Engineer: What is the starting design, and how does it sit on its target?

The target is a DUF6916 domain-containing protein from an unclassified Brevundimonas, possibly just one domain of it: MSVESPPMLLQAYHFTPFAGRQWLVDTQPKAITIQLDEVENLRGGMPGGRDPFVLIFSTPWDTLLVEGHYLMRPGQDAEAVSIHLIPTQTAPGPRRKYHAVFN

The binder is a nanobody, numbered sequentially along its chain: EVQLVESGGGLVQPGGSLRLSCTTSTSISSLDFMGWYRQAPGKQRELVASITSGGNTNYADSMKGRFTISRDNARNTVFLEMNNLTTEDTAVYYCNAPRFRGAYYVYDYWGQGTQVTVSS

Co-folded model of the target and the binder:
Amino acid sequence: MSVESPPMLLQAYHFTPFAGRQWLVDTQPKAITIQLDEVENLRGGMPGGRDPFVLIFSTPWDTLLVEGHYLMRPGQDAEAVSIHLIPTQTAPGPRRKYHAVFN
Amino acid sequence: EVQLVESGGGLVQPGGSLRLSCTTSTSISSLDFMGWYRQAPGKQRELVASITSGGNTNYADSMKGRFTISRDNARNTVFLEMNNLTTEDTAVYYCNAPRFRGAYYVYDYWGQGTQVTVSS
Repeated sequence: MSVESPPMLLQAYHFTPFAGRQWLVDTQPKAITIQLDEVENLRGGMPGGRDPFVLIFSTPWDTLLVEGHYLMRPGQDAEAVSIHLIPTQTAPGPRRKYHAVFN
Repeated sequence: EVQLVESGGGLVQPGGSLRLSCTTSTSISSLDFMGWYRQAPGKQRELVASITSGGNTNYADSMKGRFTISRDNARNTVFLEMNNLTTEDTAVYYCNAPRFRGAYYVYDYWGQGTQVTVSS
């Protein structure tokens, strides 16, 4: 006898398989590509709560996403995940960086 | 509900090979991605390999070149070919198939695991 499992909050390990992989961002008029560079676990968090983590994404330098919530997919046919991207203030480099914080 | 059933584990000598299978109760082409994880006694569960619905693969660095993940959509099965095994590969291997649902939640399906023991 099986009971259907309830959904759970997103965890760091749900993203770890996509480290180093490109995601699609559902922007208009067409989607753009963003790369998941790193899944960083953070210390802290309340007992019984979600262990906090940060996703670090990047785009080519000529592509800029402003802070916002974006529907993002780990592949063309994948279900979208809504992710709050925050551009980071870093020195200019080969790619623009963004953080998505999950508390 | 998606059910995942692992098989193919067992006892093998160092340098040997095993092929693990994970069969799903739904079409694997409708799952966003599937992965293999392992957990050795006293250690945290770690990613071994993953494959997306489009066939793109990812491997943990320590598994590159020794392990191969593949899929057979007709059989609703994902395979893990493990070669050149060492005692460090001894663990319970789990199949995983998360399904993202909106902004905050995921349906996270796991099999019961299959034991792989590498021992001389």

Analyst: Its placement on the target is uncertain, so no starting contact can be trusted. All structures and binding effects here come from prediction, not laboratory testing. Each round mutates the template, meaning the best design so far.

Engineer: What do F100L and Y107G do in the binder's CDR3 loop?

Analyst: Removing these two aromatic rings gives a poorer predicted binder. The pose stays uncertain, so contacts offer no explanation.

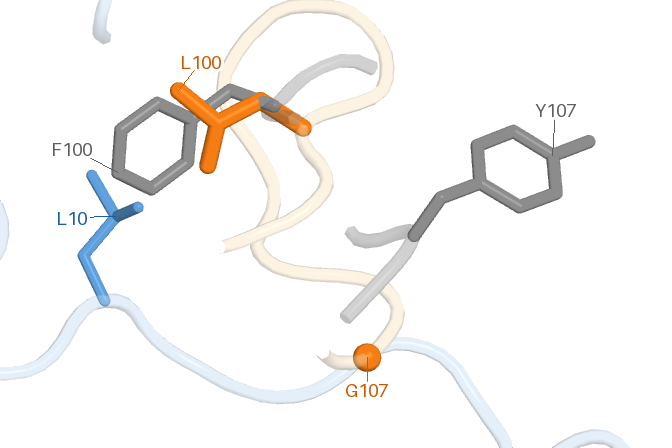
F100L and Y107G near target Leu10, with the old binder overlaid on the new pose; old side chains are gray, new ones orange and target residues blue. In every panel, a dashed line is a polar contact in that particular model; the text follows the consensus of the predictions, so the two can differ.

Engineer: What about adding rings, with T57Y in CDR2 and V106W in CDR3?

Analyst: That ranks worse. The extra bulk brings no dependable placement.

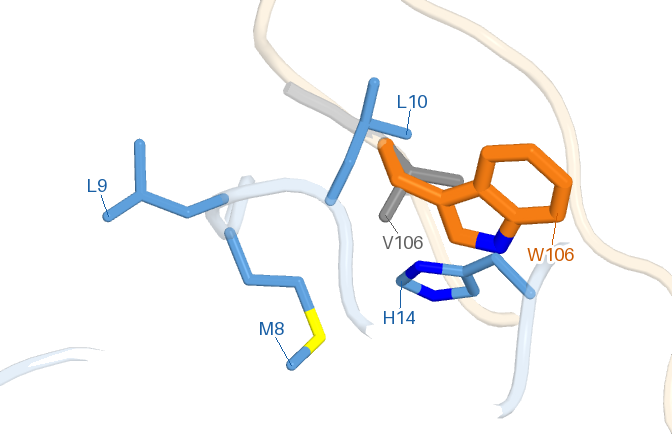
V106W with target Met8, Leu9, Leu10 and His14.

Engineer: And A103V with Y104L, both in CDR3?

Analyst: The pair is inferior by the score. Both new side chains are hydrophobic, but neither finds a reliable partner.

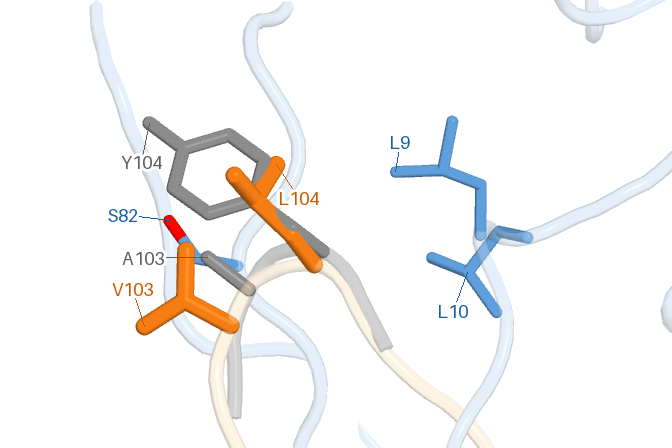
Y104L and A103V with target Leu9, Leu10 and Ser82.

Engineer: How about T52L in CDR2, with D108S and Y109F in CDR3?

Analyst: This design is predicted to bind more weakly. It sheds a charge and remains unplaced, leaving the cause unknown.

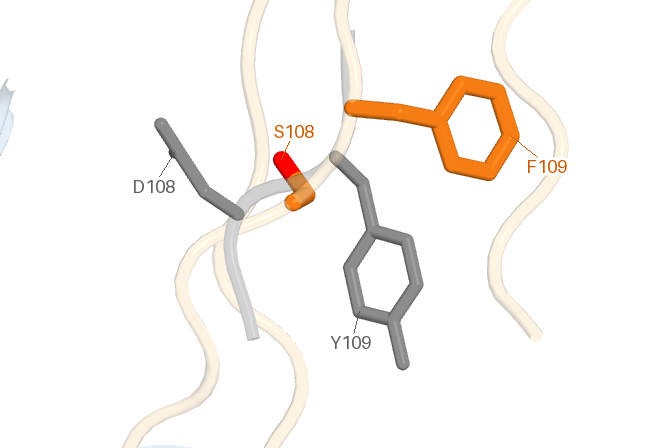
D108S and Y109F, old binder overlaid on the new pose, with no target residue close enough to draw.

Engineer: Suppose A103V comes with Y105F, which deletes a hydroxyl?

Analyst: It ranks worse, with no settled pose. Both designs with Val103 fall behind, but neither tests it alone.

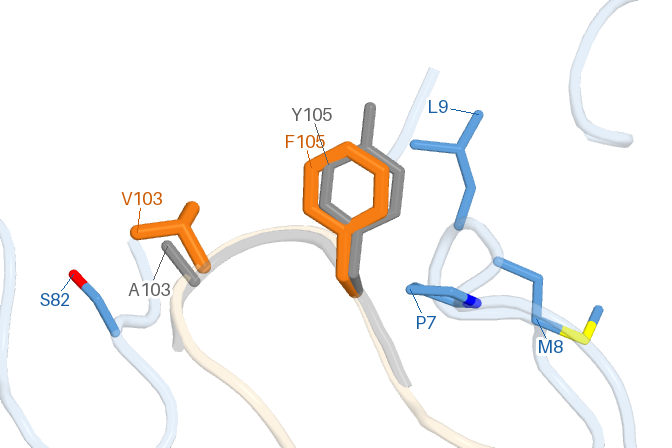
Y105F and A103V with target Pro7, Met8, Leu9 and Ser82.

Engineer: What of N58W in CDR2 and Y107R in CDR3?

Analyst: The result is a poorer predicted binder. Neither the large ring nor the positive charge gains a trustworthy contact.

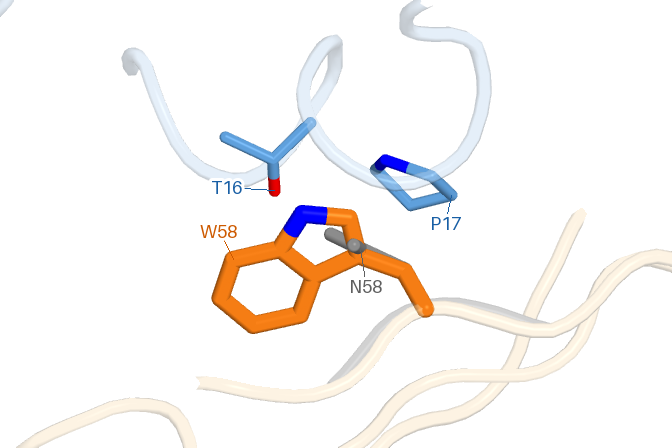
N58W near target Thr16 and Pro17, with the old binder overlaid on the new pose.

Engineer: Y107Q and D108L make one position more polar and its neighbour hydrophobic. What happens?

Analyst: The design is inferior by the score, and its orientation remains unresolved.

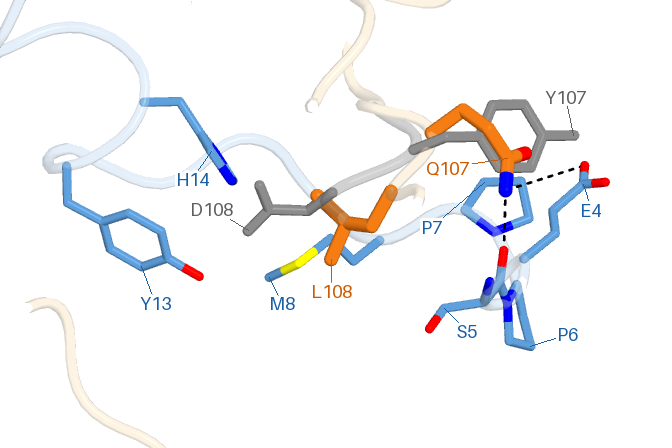
D108L and Y107Q with target Glu4 through Met8, Tyr13 and His14.

Engineer: And A103N with V106F?

Analyst: Putting an amide and a ring into CDR3 ranks worse. There is no dependable interface to show why.

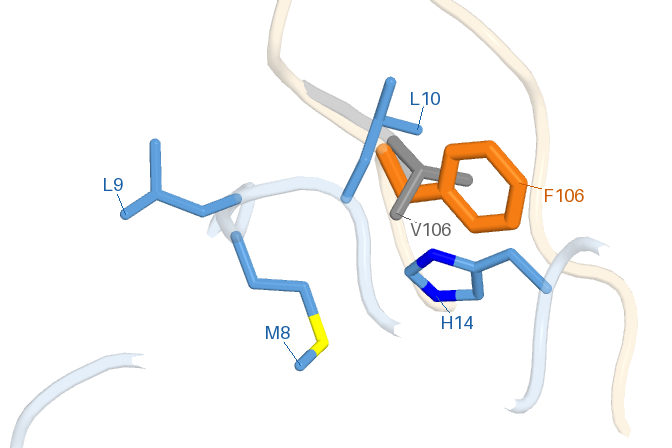
V106F with target Met8, Leu9, Leu10 and His14.

Engineer: What about Y107N with the charge reversal D108R?

Analyst: Binding is predicted to be weaker, with the pose still in doubt. The starting design remains the template.

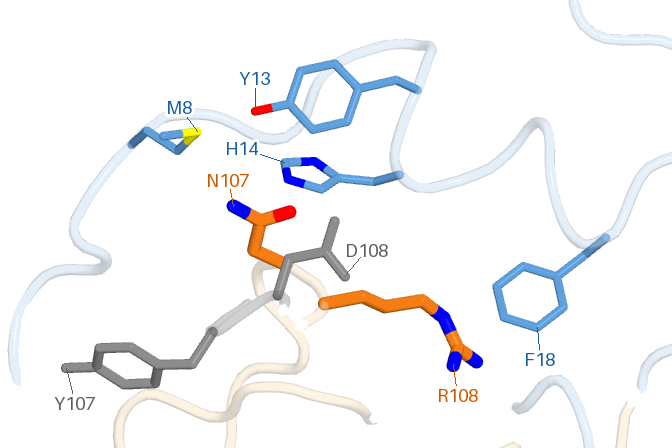
D108R and Y107N near target Met8, Tyr13, His14 and Phe18, with the old binder overlaid on the new pose.

Engineer: How do D32G in CDR1, N56Q in CDR2 and Y104G in CDR3 fare?

Analyst: From residues with no reliable contacts comes a better predicted binder, and all three mutations enter the template. A definite pose emerges. Binder Gly104 forms a backbone-to-backbone hydrogen bond with target Leu10, Gln56 rests against target Arg21, and Gly32 grazes target Ala78.

Glycine allows backbone angles that other residues disfavor, which may let CDR3 lie alongside the target's N-terminal loop. The three arrive together, though, so none can take the credit.

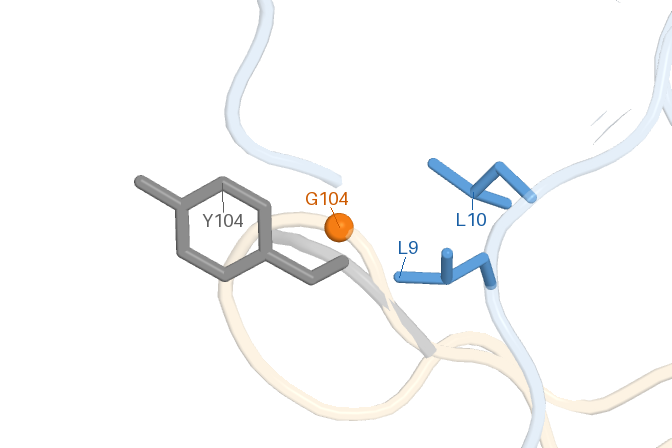
Y104G with target Leu9 and Leu10.

Engineer: From that template, what do G32R and Y107E do?

Analyst: Binder Gly32 skims target Ala78, and Tyr107 lies against target Pro7. The mutant ranks worse and loses its defined pose. Aromatic rings stack well on proline, which glutamate cannot imitate, though arginine might also crowd the space at 32.

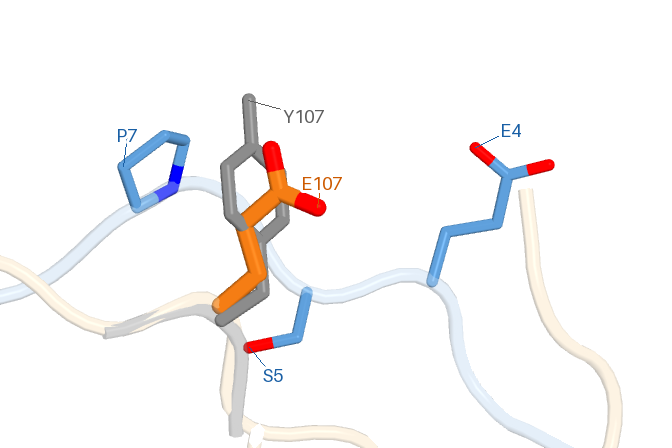
Y107E with target Glu4, Ser5 and Pro7.

Engineer: What about T57S, R99T and Y105Q?

Analyst: Binder Thr57 hydrogen-bonds through its backbone to target Arg21, Arg99 makes a salt bridge with target Glu79, and Tyr105 covers target Met8 and Leu9. Replacing them is inferior by the score, and the placement becomes unreliable. Serine could keep a backbone bond, so the lost charge and ring are likelier causes.

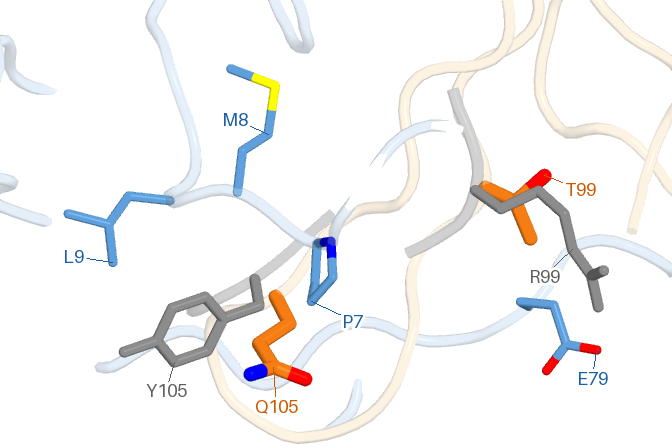
Y105Q and R99T with target Pro7, Met8, Leu9 and Glu79.

Engineer: And S50D with S53I, both in CDR2?

Analyst: Binder Ser50 sits against target Pro17, while Ser53 brushes target Asp77 and Ala78. The design ranks about the same, so the template stays. Asp50 keeps the Pro17 contact and Ile53 meets target Gly75. Binder Gln56 gains a hydrogen bond to target Arg21, and Phe100 reaches target Phe15 and Trp23. Extra contacts evidently need not improve the prediction.

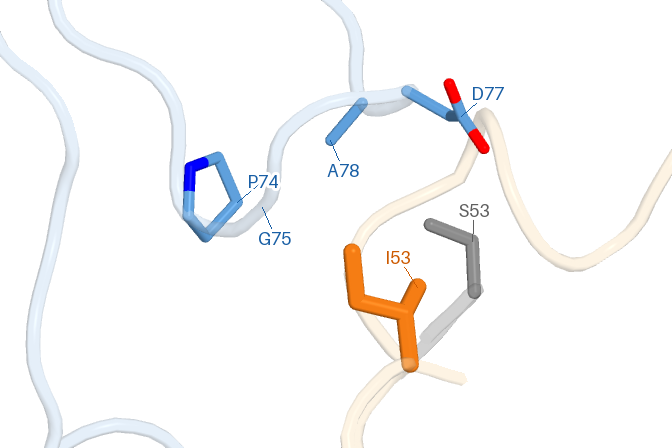
S53I with target Pro74, Gly75, Asp77 and Ala78.

Engineer: What happens with S50L, N58M and V106M?

Analyst: Binder Ser50 and Asn58 both touch target Pro17, with Asn58 hydrogen-bonding to its backbone. Val106 pairs backbones with target Met8 and nestles among Met8, Leu10 and His14. The mutant is predicted to bind far more weakly, and no firm pose survives. Methionine cannot replace asparagine's hydrogen bond, and it lacks the branching that suits valine to an extended backbone. Either could matter, as could the bulk of Leu50.

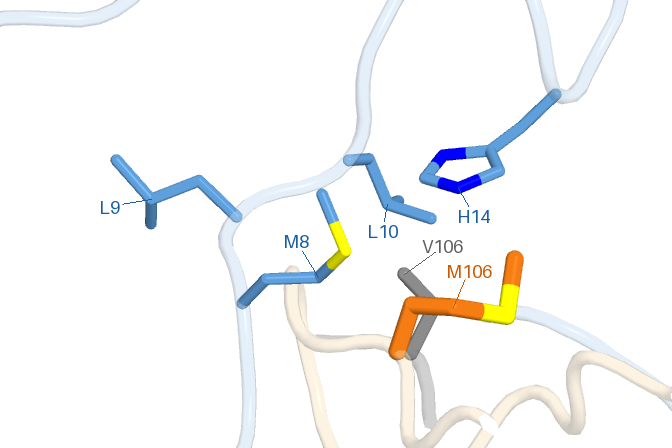
V106M with target Met8, Leu9, Leu10 and His14.

Engineer: What if S50D is paired with D108N?

Analyst: Binder Ser50 adjoins target Pro17. Asp108 contacts target Met8, hydrogen-bonds to Tyr13 and His14 while lying against them, and bonds through its backbone to Ser5. This ranks far worse, and the pose becomes uncertain. Since S50D was tolerated beside S53I, suspicion falls on Asn108, whose amide may suit those hydrogen bonds less well. That remains an inference, because Ile53 could have masked a cost of Asp50.

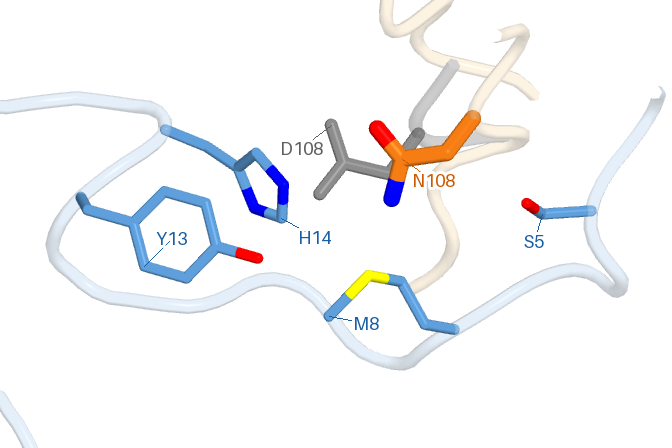
D108N with target Ser5, Met8, Tyr13 and His14.

Engineer: How about S30D in CDR1 with Y109F?

Analyst: Binder Ser30 only just reaches target Glu79, and Tyr109 has no steady partner. The pair makes a poorer predicted binder. Phe109 now touches target Ser5, binder Leu47 meets target Pro17, and the backbone of Phe100 bonds to target Glu79. Asp30 stays at the edge of Glu79, so repulsion between the acids may outweigh those additions.

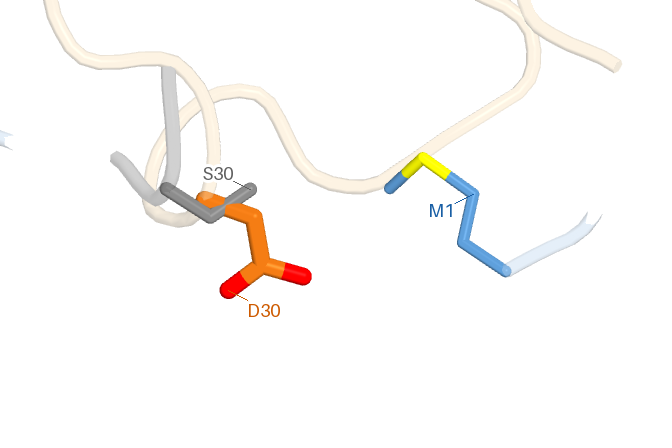
S30D with target Met1.

Engineer: What do F33A in CDR1 and P98I in CDR3 do?

Analyst: Binder Phe33 lies across target His14, Pro17 and Phe18, on a helical stretch, and Pro98 touches His14. The design is far superior by the score and becomes the template.

Ala33 keeps Pro17 and Phe18, while Ile98 contacts both His14 and Phe18. In CDR2, Ser53 meets target Pro74, Gly54 pairs backbones with it, and Gln56 hydrogen-bonds to the backbone of target Gln22. Binder Asp108 loses its bond to Tyr13. Plausibly, removing the ring makes room for isoleucine and lets CDR2 settle closer, but neither mutation is tested alone.

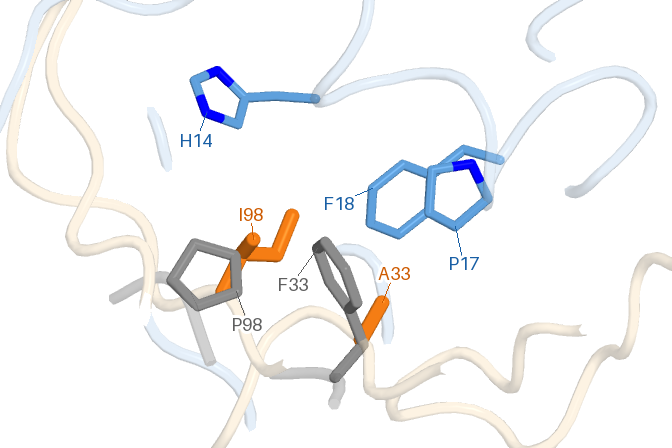
F33A and P98I with target His14, Pro17 and Phe18.

Engineer: And S29I in CDR1 with D108W?

Analyst: Binder Ser29 lightly touches target Asp77 and Ala78, while Asp108 contacts target Met8 and hydrogen-bonds to His14. The mutant is predicted to bind more tightly, and both mutations are kept.

Ile29 rests on Asp77, and Trp108 spreads over Met8, Tyr13 and His14. Binder Leu47 gains target Thr16, Ala33 loses Pro17, and binder Glu1 approaches the like-charged target Glu4. Position 108 therefore does not require an acid here. Tryptophan's broad face may replace polar bonding with packing, which asparagine could not supply, though Ile29 may contribute too.

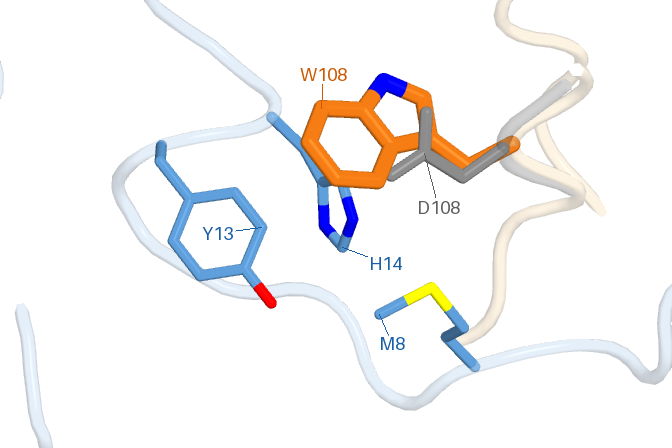
D108W with target Met8, Tyr13 and His14.

Engineer: Which design comes out best overall?

Analyst: This one, carrying S29I, D32G, F33A, N56Q, P98I, Y104G and D108W. It ranks far better than the start and has a confidently predicted interface.

Its sequence is: EVQLVESGGGLVQPGGSLRLSCTTSTSIISLGAMGWYRQAPGKQRELVASITSGGQTNYADSMKGRFTISRDNARNTVFLEMNNLTTEDTAVYYCNAIRFRGAGYVYWYWGQGTQVTVSS

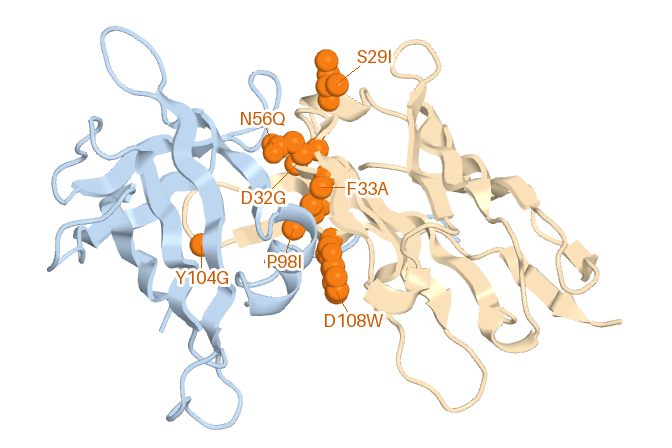
The final complex, with the target pale blue, the binder pale orange and side chains that differ from the start as orange spheres.

Engineer: So what does this target want from a binder?

Analyst: The predictions favor a CDR3 that runs along the target's N-terminal loop, with binder Gly104 and Val106 pairing backbones with target Leu10 and Met8. Aromatic side chains at 105, 107 and 108 cover target Pro6 through Leu9, plus Tyr13 and His14. Binder Phe100 fills a hydrophobic patch of target Leu10, Phe15, Phe18, Trp23, Pro74 and Val81.

Against target Phe18, they favor a small residue at binder position 33 together with a branched hydrophobic one at 98. In CDR2, the amides of Gln56 and Asn58 supply hydrogen bonds to target Arg21 and nearby backbone, while Gly54 bonds to target Pro74. At the edge, binder Ile29 covers target Asp77.

They disfavor designs with polar replacements for binder Tyr105 or Tyr107, methionine at 58 and 106, asparagine at 108, or an acid at 30 near target Glu79. Each of these comes bundled with other mutations, so the individual warnings are tentative.